# Replacements in a nanobody directed at an aphid reverse transcriptase

The target was a reverse transcriptase from Aphidinae, possibly a single domain of it: MKRAPDAACLYCQHPEDTAEHTIFDCAYWDPLRLPVKMFVGNRNITTGDVQDLLCGPSDVPFSENDRIRAASKRATQSFYDMVDNILSCKEHDERIAETERKANAVAAAPTD

The starting nanobody, numbered sequentially along its chain, was: QVQLQESGGGLVQPGGSLRLSCAASGSTSDIYYEGWYRQAPGKQRELVAAIFDDGEIFYADSVKGRFTISRDNAKNTVYLQMNSLKPEDTAVYYCTAADFRRYRVYWGQGTQVTVSS

The two are predicted to dock like this:
Amino acid sequence: MKRAPDAACLYCQHPEDTAEHTIFDCAYWDPLRLPVKMFVGNRNITTGDVQDLLCGPSDVPFSENDRIRAASKRATQSFYDMVDNILSCKEHDERIAETERKANAVAAAPTD
Amino acid sequence: QVQLQESGGGLVQPGGSLRLSCAASGSTSDIYYEGWYRQAPGKQRELVAAIFDDGEIFYADSVKGRFTISRDNAKNTVYLQMNSLKPEDTAVYYCTAADFRRYRVYWGQGTQVTVSS
Repeated sequence: MKRAPDAACLYCQHPEDTAEHTIFDCAYWDPLRLPVKMFVGNRNITTGDVQDLLCGPSDVPFSENDRIRAASKRATQSFYDMVDNILSCKEHDERIAETERKANAVAAAPTD
Repeated sequence: QVQLQESGGGLVQPGGSLRLSCAASGSTSDIYYEGWYRQAPGKQRELVAAIFDDGEIFYADSVKGRFTISRDNAKNTVYLQMNSLKPEDTAVYYCTAADFRRYRVYWGQGTQVTVSS
């Protein structure tokens, strides 16, 4: 058995649930990526965009990243927010699932 | 938190039209945008259209000119008007909403759209 894949992505069923998959590829999280995708020109975000998104486009001359450069401060903030939002949501869901498994008898019934 | 309910799917002939609805309920005040994705059999889910809280709208190139997204804020409902439908538009259509303040993504259960003669 391969050591890494004890965790297929529970959201889209990709066989390896890595941080790179979660941040850039998993379709479940794509709605959280949309504000950043609008800055990069309606395309998927790649690791190649990271430098421009983190530092702004001040060092990028007149290239295909002009839209990012024109909206640089907002794009940079949106990228930070995207990564934090996706990872925080996923960790929160994982903590809830673990907690519910441990306390299932108590949490299963309404407290009314 | 937020529950999304799609409706309006069905069977339609090529060239026909359908209007999908997505009613949102629950704590909707922090929704930043709402949108539609679709997933055809054997394919990955793809973005179709989105409408932001400031009214900005986004369309996938494959549906521009044929689909129109709109929102009725009084009813907390987003619509997708689909015209000039093609067999390639056959898919399960999902409503989605994003709440960046609570770090939440919401998905509806999906509504089937079938374009077939």

All structures and outcomes here were computed, not measured, and each effect came from comparing predicted interfaces.

1. Phe100Ile and Tyr103Arg, both in CDR3, left computed binding about level with the parent, the best design so far. Phe100 had lain against the target's Leu32 and Pro35, whereas the smaller isoleucine only grazed Leu32 and Asn85. Arg103 gave up tyrosine's packing on the target's Asn85 and Cys89 for a salt bridge to Asp84 and hydrogen bonds to Asn85 and Ser88. Gains and losses may have cancelled, and neither replacement was kept.

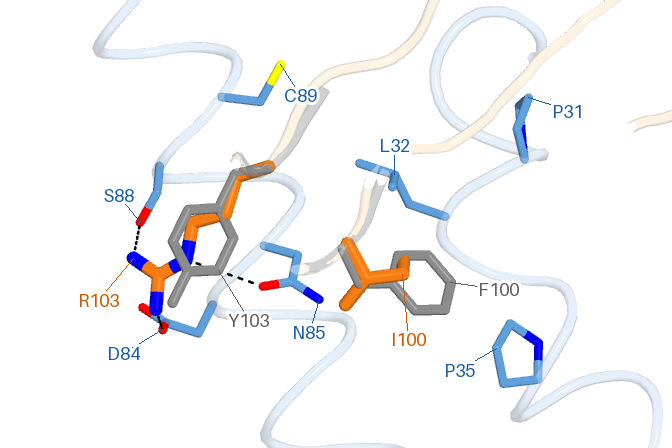
Tyr103Arg and Phe100Ile near target Leu32, Asp84, Asn85 and Ser88, with old side chains gray, new ones orange and target residues blue. These views use one predicted model apiece and draw its polar contacts as dashes; the text goes by what most predictions agree on, which may be fewer bonds.

2. With Tyr33Lys in CDR1 and Ala98Asn and Tyr103Trp in CDR3, the design came out behind in the prediction. It could not be placed reliably on the target, so its contacts were unknown. The parent's Tyr33 had packed on the target's Pro31 and Leu34 and hydrogen-bonded to the Pro31 backbone, while Ala98 had brushed Pro31 and Leu32. Polar groups may have suited this nonpolar patch poorly, but no one replacement could be blamed.

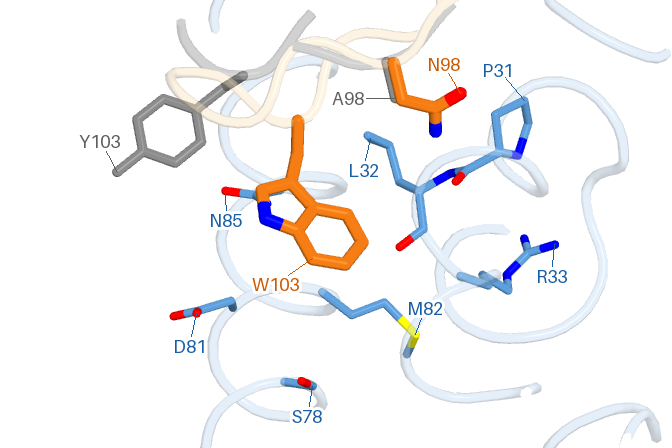
Tyr103Trp and Ala98Asn, overlaid on the parent's pose, near target Pro31, Leu32 and Asn85.

3. Computed binding went down with Tyr33Arg, Phe100Ser and Arg104Gly, again without a trustworthy pose. The design removed two rings from the target's stretch between Pro31 and Pro35, along with the salt bridge from CDR3's Arg104 to the target's Asp93. Any of these losses could have mattered.

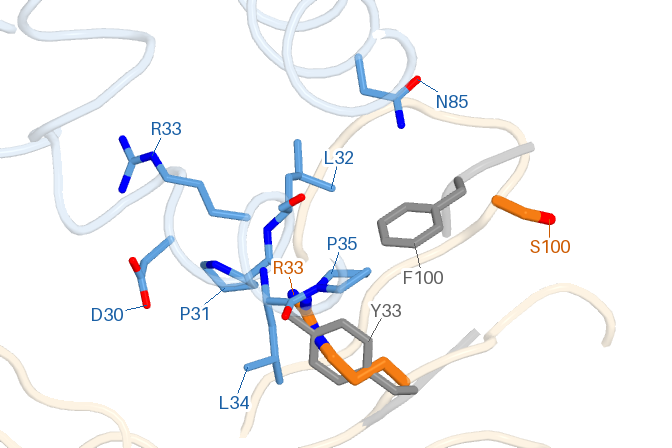
Tyr33Arg and Phe100Ser, overlaid on the parent's pose, near target Pro31, Leu32, Leu34 and Pro35.

4. Tyr33Trp, paired with Phe58Leu in CDR2, made no clear difference to the prediction. Tryptophan, another ring able to donate a hydrogen bond, reproduced tyrosine's contacts with the target's Pro31 and Leu34. Leu58 packed on the target's Met38, where phenylalanine had met Asn42. The parent was retained.

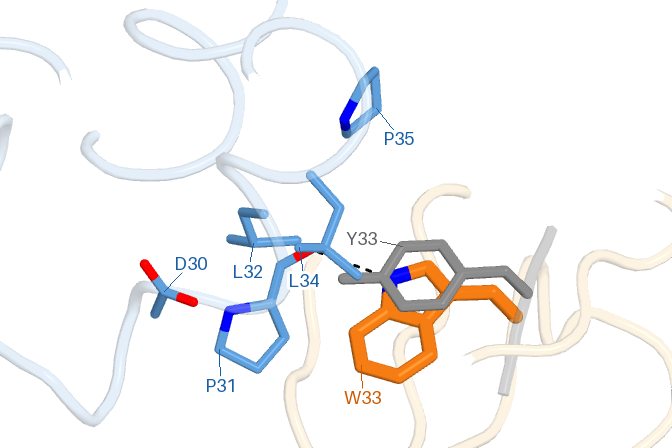
Tyr33Trp near target Pro31 and Leu34.

5. The predicted effect of Thr96Arg and Val105Lys, both in CDR3, was negative, and no dependable pose emerged. Thr96 had rested on the target's Pro31, and Val105 on Pro31 and Leu32. Long, charged side chains were probably hard to accommodate against this nonpolar surface.

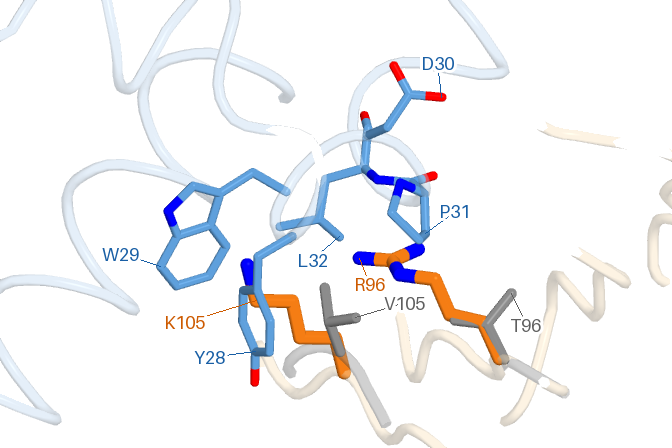
Val105Lys and Thr96Arg, overlaid on the parent's pose, near target Tyr28, Pro31 and Leu32.

6. Ala98Val with Phe100Tyr came out ahead in the prediction and became the parent. Valine's extra methyl groups turned a glancing contact with the target's Pro31 and Leu32 into proper packing, a plausible though unisolated source of the gain. Tyr100 kept phenylalanine's contact with Leu32 but exchanged Pro35 for Asn85, which the binder's Tyr103 released. Framework Tyr37 added a hydrogen bond to the backbone of the target's Asp30.

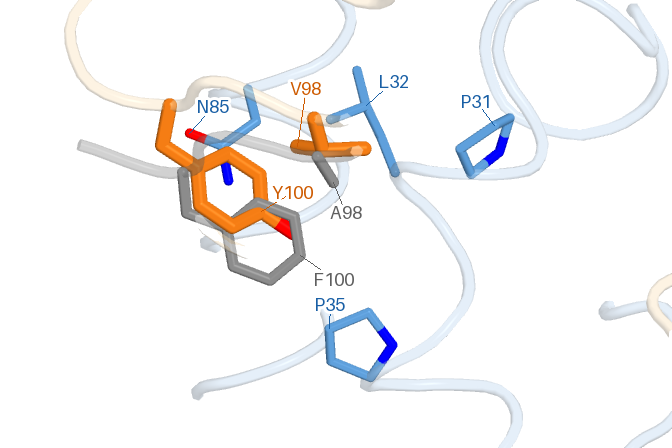
Phe100Tyr and Ala98Val near target Pro31, Leu32, Pro35 and Asn85.

7. Computed binding held roughly steady with Tyr33Glu and Tyr103Leu, which were not kept. Glu33 still packed on the target's Leu34 but lost Pro31, and Leu103 met the target's Asn85 instead of Ser88 and Cys89. The binder's Tyr37 also lost its hydrogen bonds to the target's Asp30, and its Leu47 left Leu34. The contacts did not explain why this cost so little, but position 33 evidently could manage without a ring and could tolerate a negative charge.

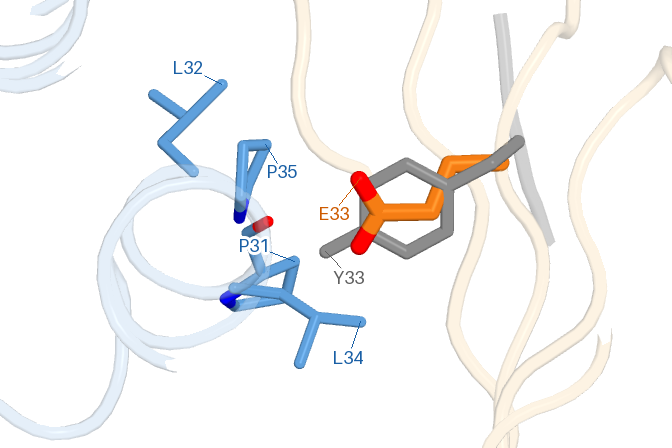
Tyr33Glu near target Pro31 and Leu34.

8. Thr96Val and Tyr100Asn had a positive predicted effect and were carried forward. Val96 packed on the target's Pro31 as threonine had, but with a methyl in place of the hydroxyl, which probably suited the proline ring better. Asn100 made no lasting contact, giving up tyrosine's packing on the target's Leu32 and Asn85, so a ring there appeared dispensable. The binder's Tyr103 moved back to Asn85.

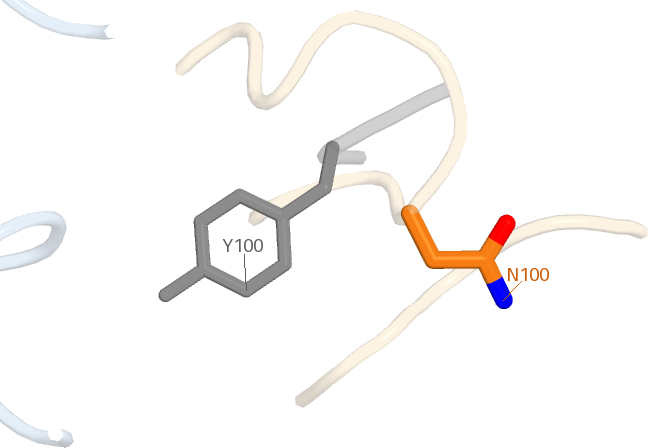
Tyr100Asn, with the old binder overlaid on the new pose and no target residue close enough to draw.

9. With Phe58Gln and Val105Pro, computed binding went up, giving a new parent. Phe58 had by then been packing on the target's Leu34 and Asn42; glutamine packed on Met38 and used its amide to hydrogen-bond to Asn42. Pro105 kept valine's contacts with the target's Pro31 and Leu32, added Tyr28 and Trp29, and formed a backbone hydrogen bond to Tyr28. Either replacement could have outweighed the loss of a hydrogen bond from the binder's Tyr37 to the target's Asp30.

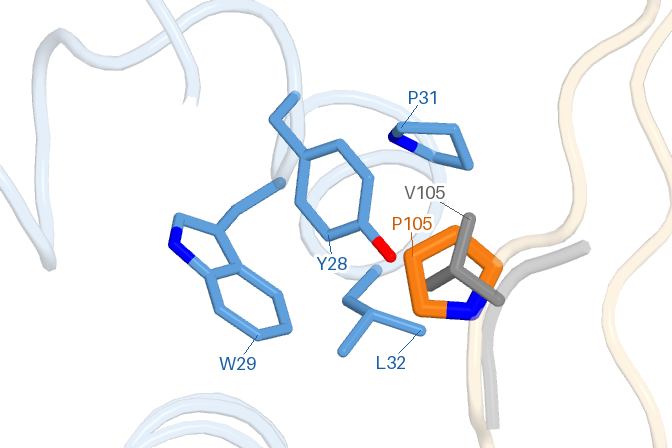
Val105Pro near target Tyr28, Trp29, Pro31 and Leu32.

10. Ile31Val in CDR1, Phe52Tyr in CDR2 and Tyr103Met together drew level with the parent in the prediction and were set aside. The binder's position 31 stayed clear of the target. Met103 added the target's Leu32 to the existing Asn85 contact, but Tyr52 only skimmed Leu34, where phenylalanine had packed on Leu34 and Met38. The binder's Gln58 and Val98 also lost some packing, perhaps offsetting methionine's reach.

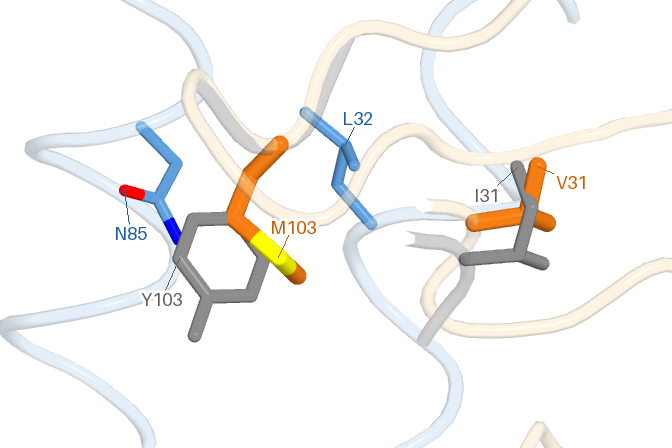
Tyr103Met and Ile31Val, with target Leu32 and Asn85.

11. Asp30Glu and Ile31Val, in the binder's CDR1, left the prediction essentially unchanged and were not adopted. Both were conservative replacements, and neither position held a steady contact with the target before or after.

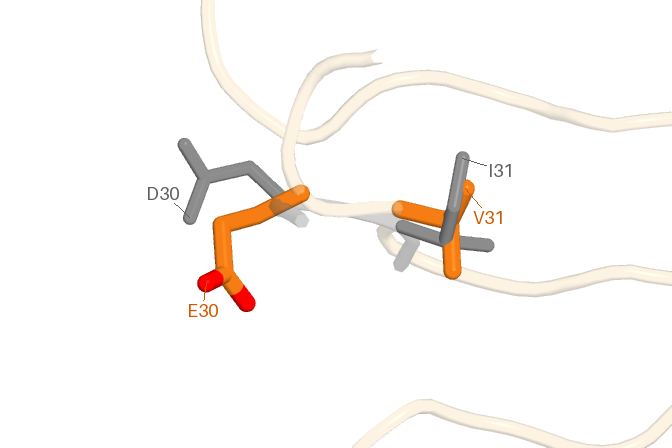
The binder's Asp30Glu and Ile31Val, with no target residue close enough to draw.

12. Tyr33Val, Phe52Tyr and Tyr103Met came out ahead in the prediction, and all were carried forward. Val33 dropped tyrosine's contacts with the target's Pro31 but kept Leu34, Tyr52 kept Met38 but not Leu34, and Met103 again spanned Leu32 and Asn85. In the framework, Tyr37 hydrogen-bonded to both the side chain and backbone of the target's Asp30, and Arg45 gained a backbone hydrogen bond to Asn44. Comparison with design 10 pointed to Val33, at least in this combination; its smaller bulk may have let the framework settle closer.

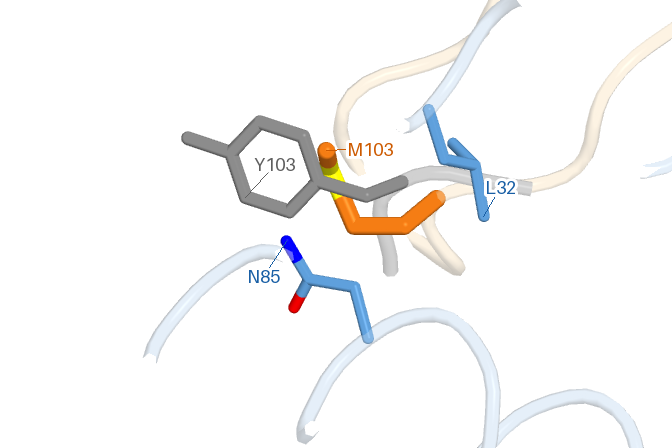
Tyr103Met near target Leu32 and Asn85.

13. Computed binding went down with Asp54Asn in CDR2 and the reversion Val96Thr. Position 54 stayed out of contact, while Thr96 still packed on the target's Pro31 but brought back a hydroxyl. The binder's Val33 lost the target's Leu34, and Tyr37 and Arg45 lost hydrogen bonds to the target's Asp30 and Asn44, suggesting a looser fit beyond the replaced residues.

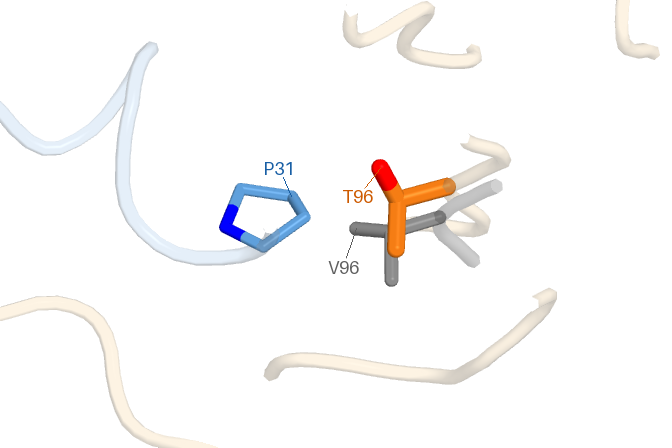
Val96Thr beside target Pro31.

14. Gln58Ile with Met103Tyr fell behind the parent in the prediction. Isoleucine kept the packing on the target's Met38 but could not replace glutamine's hydrogen bonds to Asn42 and the Leu34 backbone. Tyr103 held the target's Asn85 but not Leu32. The binder's Arg102 picked up His92, while its Val33, Tyr37 and Arg45 lost contacts. The missing amide was a reasonable suspect, though not tested alone.

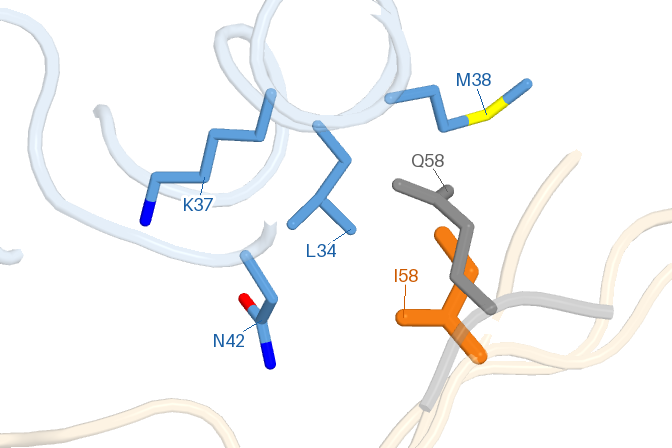
Gln58Ile near target Leu34, Met38 and Asn42.

15. The predicted effect of Asp54Asn and Asn100Arg was neutral, so the parent stood. Neither position engaged the target in either form. Since Asp54Asn was tolerated here, Val96Thr became the likelier cause of the decline in design 13.

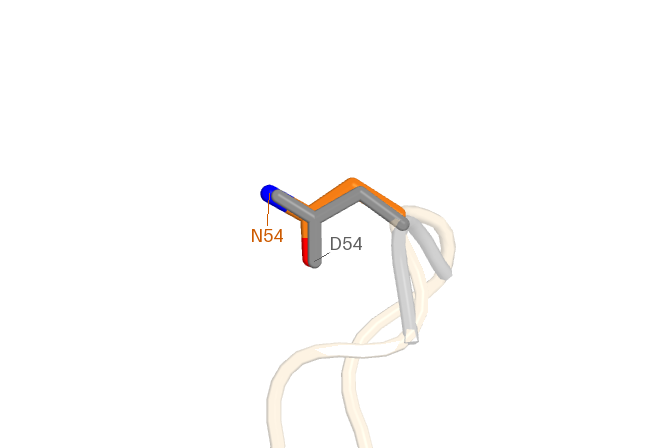
Asp54Asn, with no target residue close enough to draw.

16. Tyr32Phe in CDR1 and Val96Ala hardly moved computed binding and were not kept. The binder's position 32 lost a faint contact with the target's Pro35, and Ala96 only grazed Pro31. The binder's Tyr37 lost its hydrogen bonds to the target's Asp30, and Glu56 left Met38, while Gln58 gained packing on Leu34. With alanine tolerated and threonine apparently less favorable, nonpolar character seemed to matter more at position 96 than close packing.

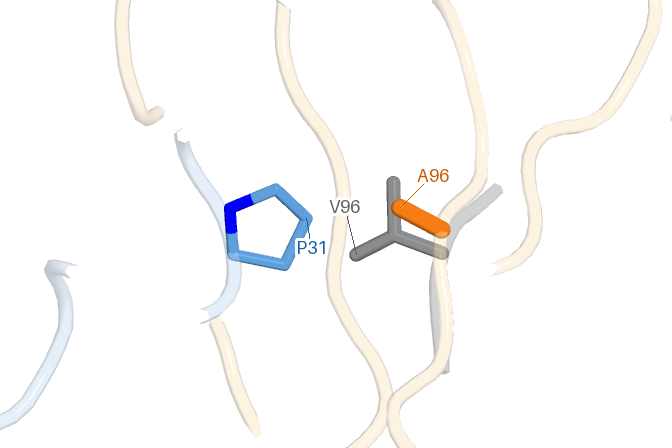
Val96Ala beside target Pro31.

17. Tyr52Thr and Tyr59Phe, both in CDR2, had a negative predicted effect. Threonine was apparently too short to reach the target's Met38, on which Tyr52 had packed. Position 59 lost its hydrogen bond to the target's Asn42; as this was a backbone bond, the missing hydroxyl did not directly explain it. The binder's Val33, Tyr37 and Arg45 also shed contacts, despite new packing from its Tyr32 and Gln58.

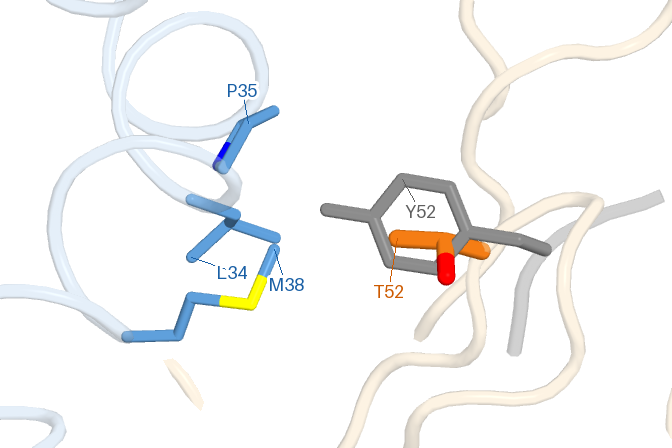
Tyr52Thr near target Leu34, Pro35 and Met38.

18. With Tyr52Ala and Arg104Val, computed binding went down sharply. Ala52 lost the target's Met38. Arg104 had formed a salt bridge with the target's Asp93, hydrogen-bonded to Tyr28 and packed on Cys89, whereas the short, uncharged valine merely brushed Cys89. The pose shifted, and framework Tyr37 and Arg45 lost contacts. The drop exceeded that of design 17, which also removed the ring at 52, suggesting that Arg104 was an anchor.

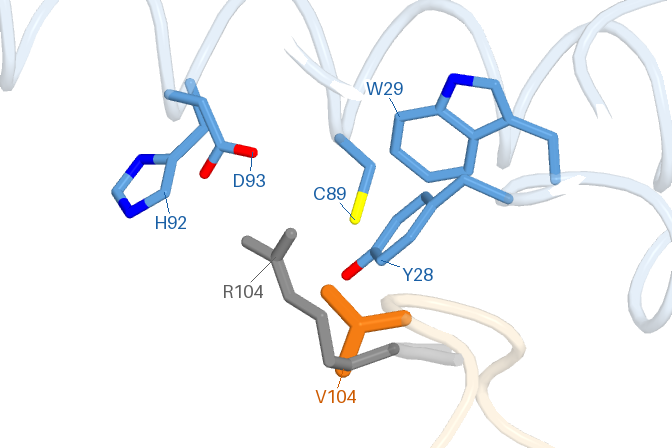
Arg104Val near target Tyr28, Cys89 and Asp93.

The best overall was design 12, which had a confidently modelled interface and came out far ahead of the start in the prediction. It carried Tyr33Val, Phe52Tyr, Phe58Gln, Thr96Val, Ala98Val, Phe100Asn, Tyr103Met and Val105Pro.

Its sequence was: QVQLQESGGGLVQPGGSLRLSCAASGSTSDIYVEGWYRQAPGKQRELVAAIYDDGEIQYADSVKGRFTISRDNAKNTVYLQMNSLKPEDTAVYYCVAVDNRRMRPYWGQGTQVTVSS

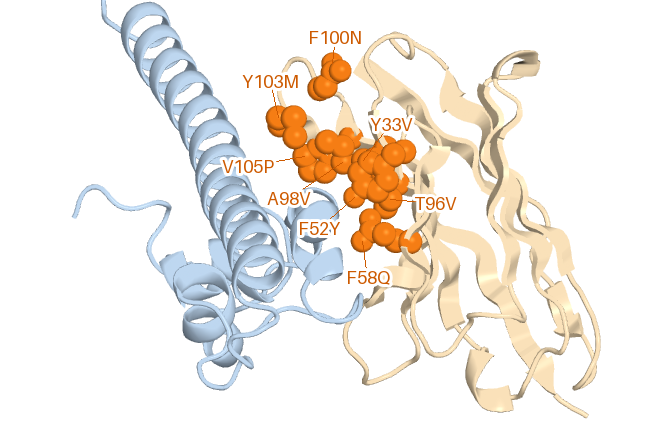
The final complex, with the target pale blue, the binder pale orange and side chains that differ from the start as orange spheres.

For this target, the predictions favored compact, nonpolar side chains over the helical patch at Pro31, Leu32 and Leu34: valine at binder positions 33, 96 and 98, and proline at 105, which also reached the target's Tyr28 and Trp29. Framework Tyr37, Leu47 and Trp107 packed on the same face, though they were never varied. Around that core, the favored binder offered a ring at 52 for the target's Met38, glutamine at 58 for Asn42, methionine at 103 for Leu32 and Asn85, and arginine at 104 for Asp93. Binder positions 30, 31, 54 and 100 appeared tolerant.

The predictions argued against positive charges at binder positions 33, 96 and 105, a hydroxyl at 96, short side chains at 52, and giving up Gln58 or Arg104. Because replacements were always made in combination, each of these preferences remained an inference.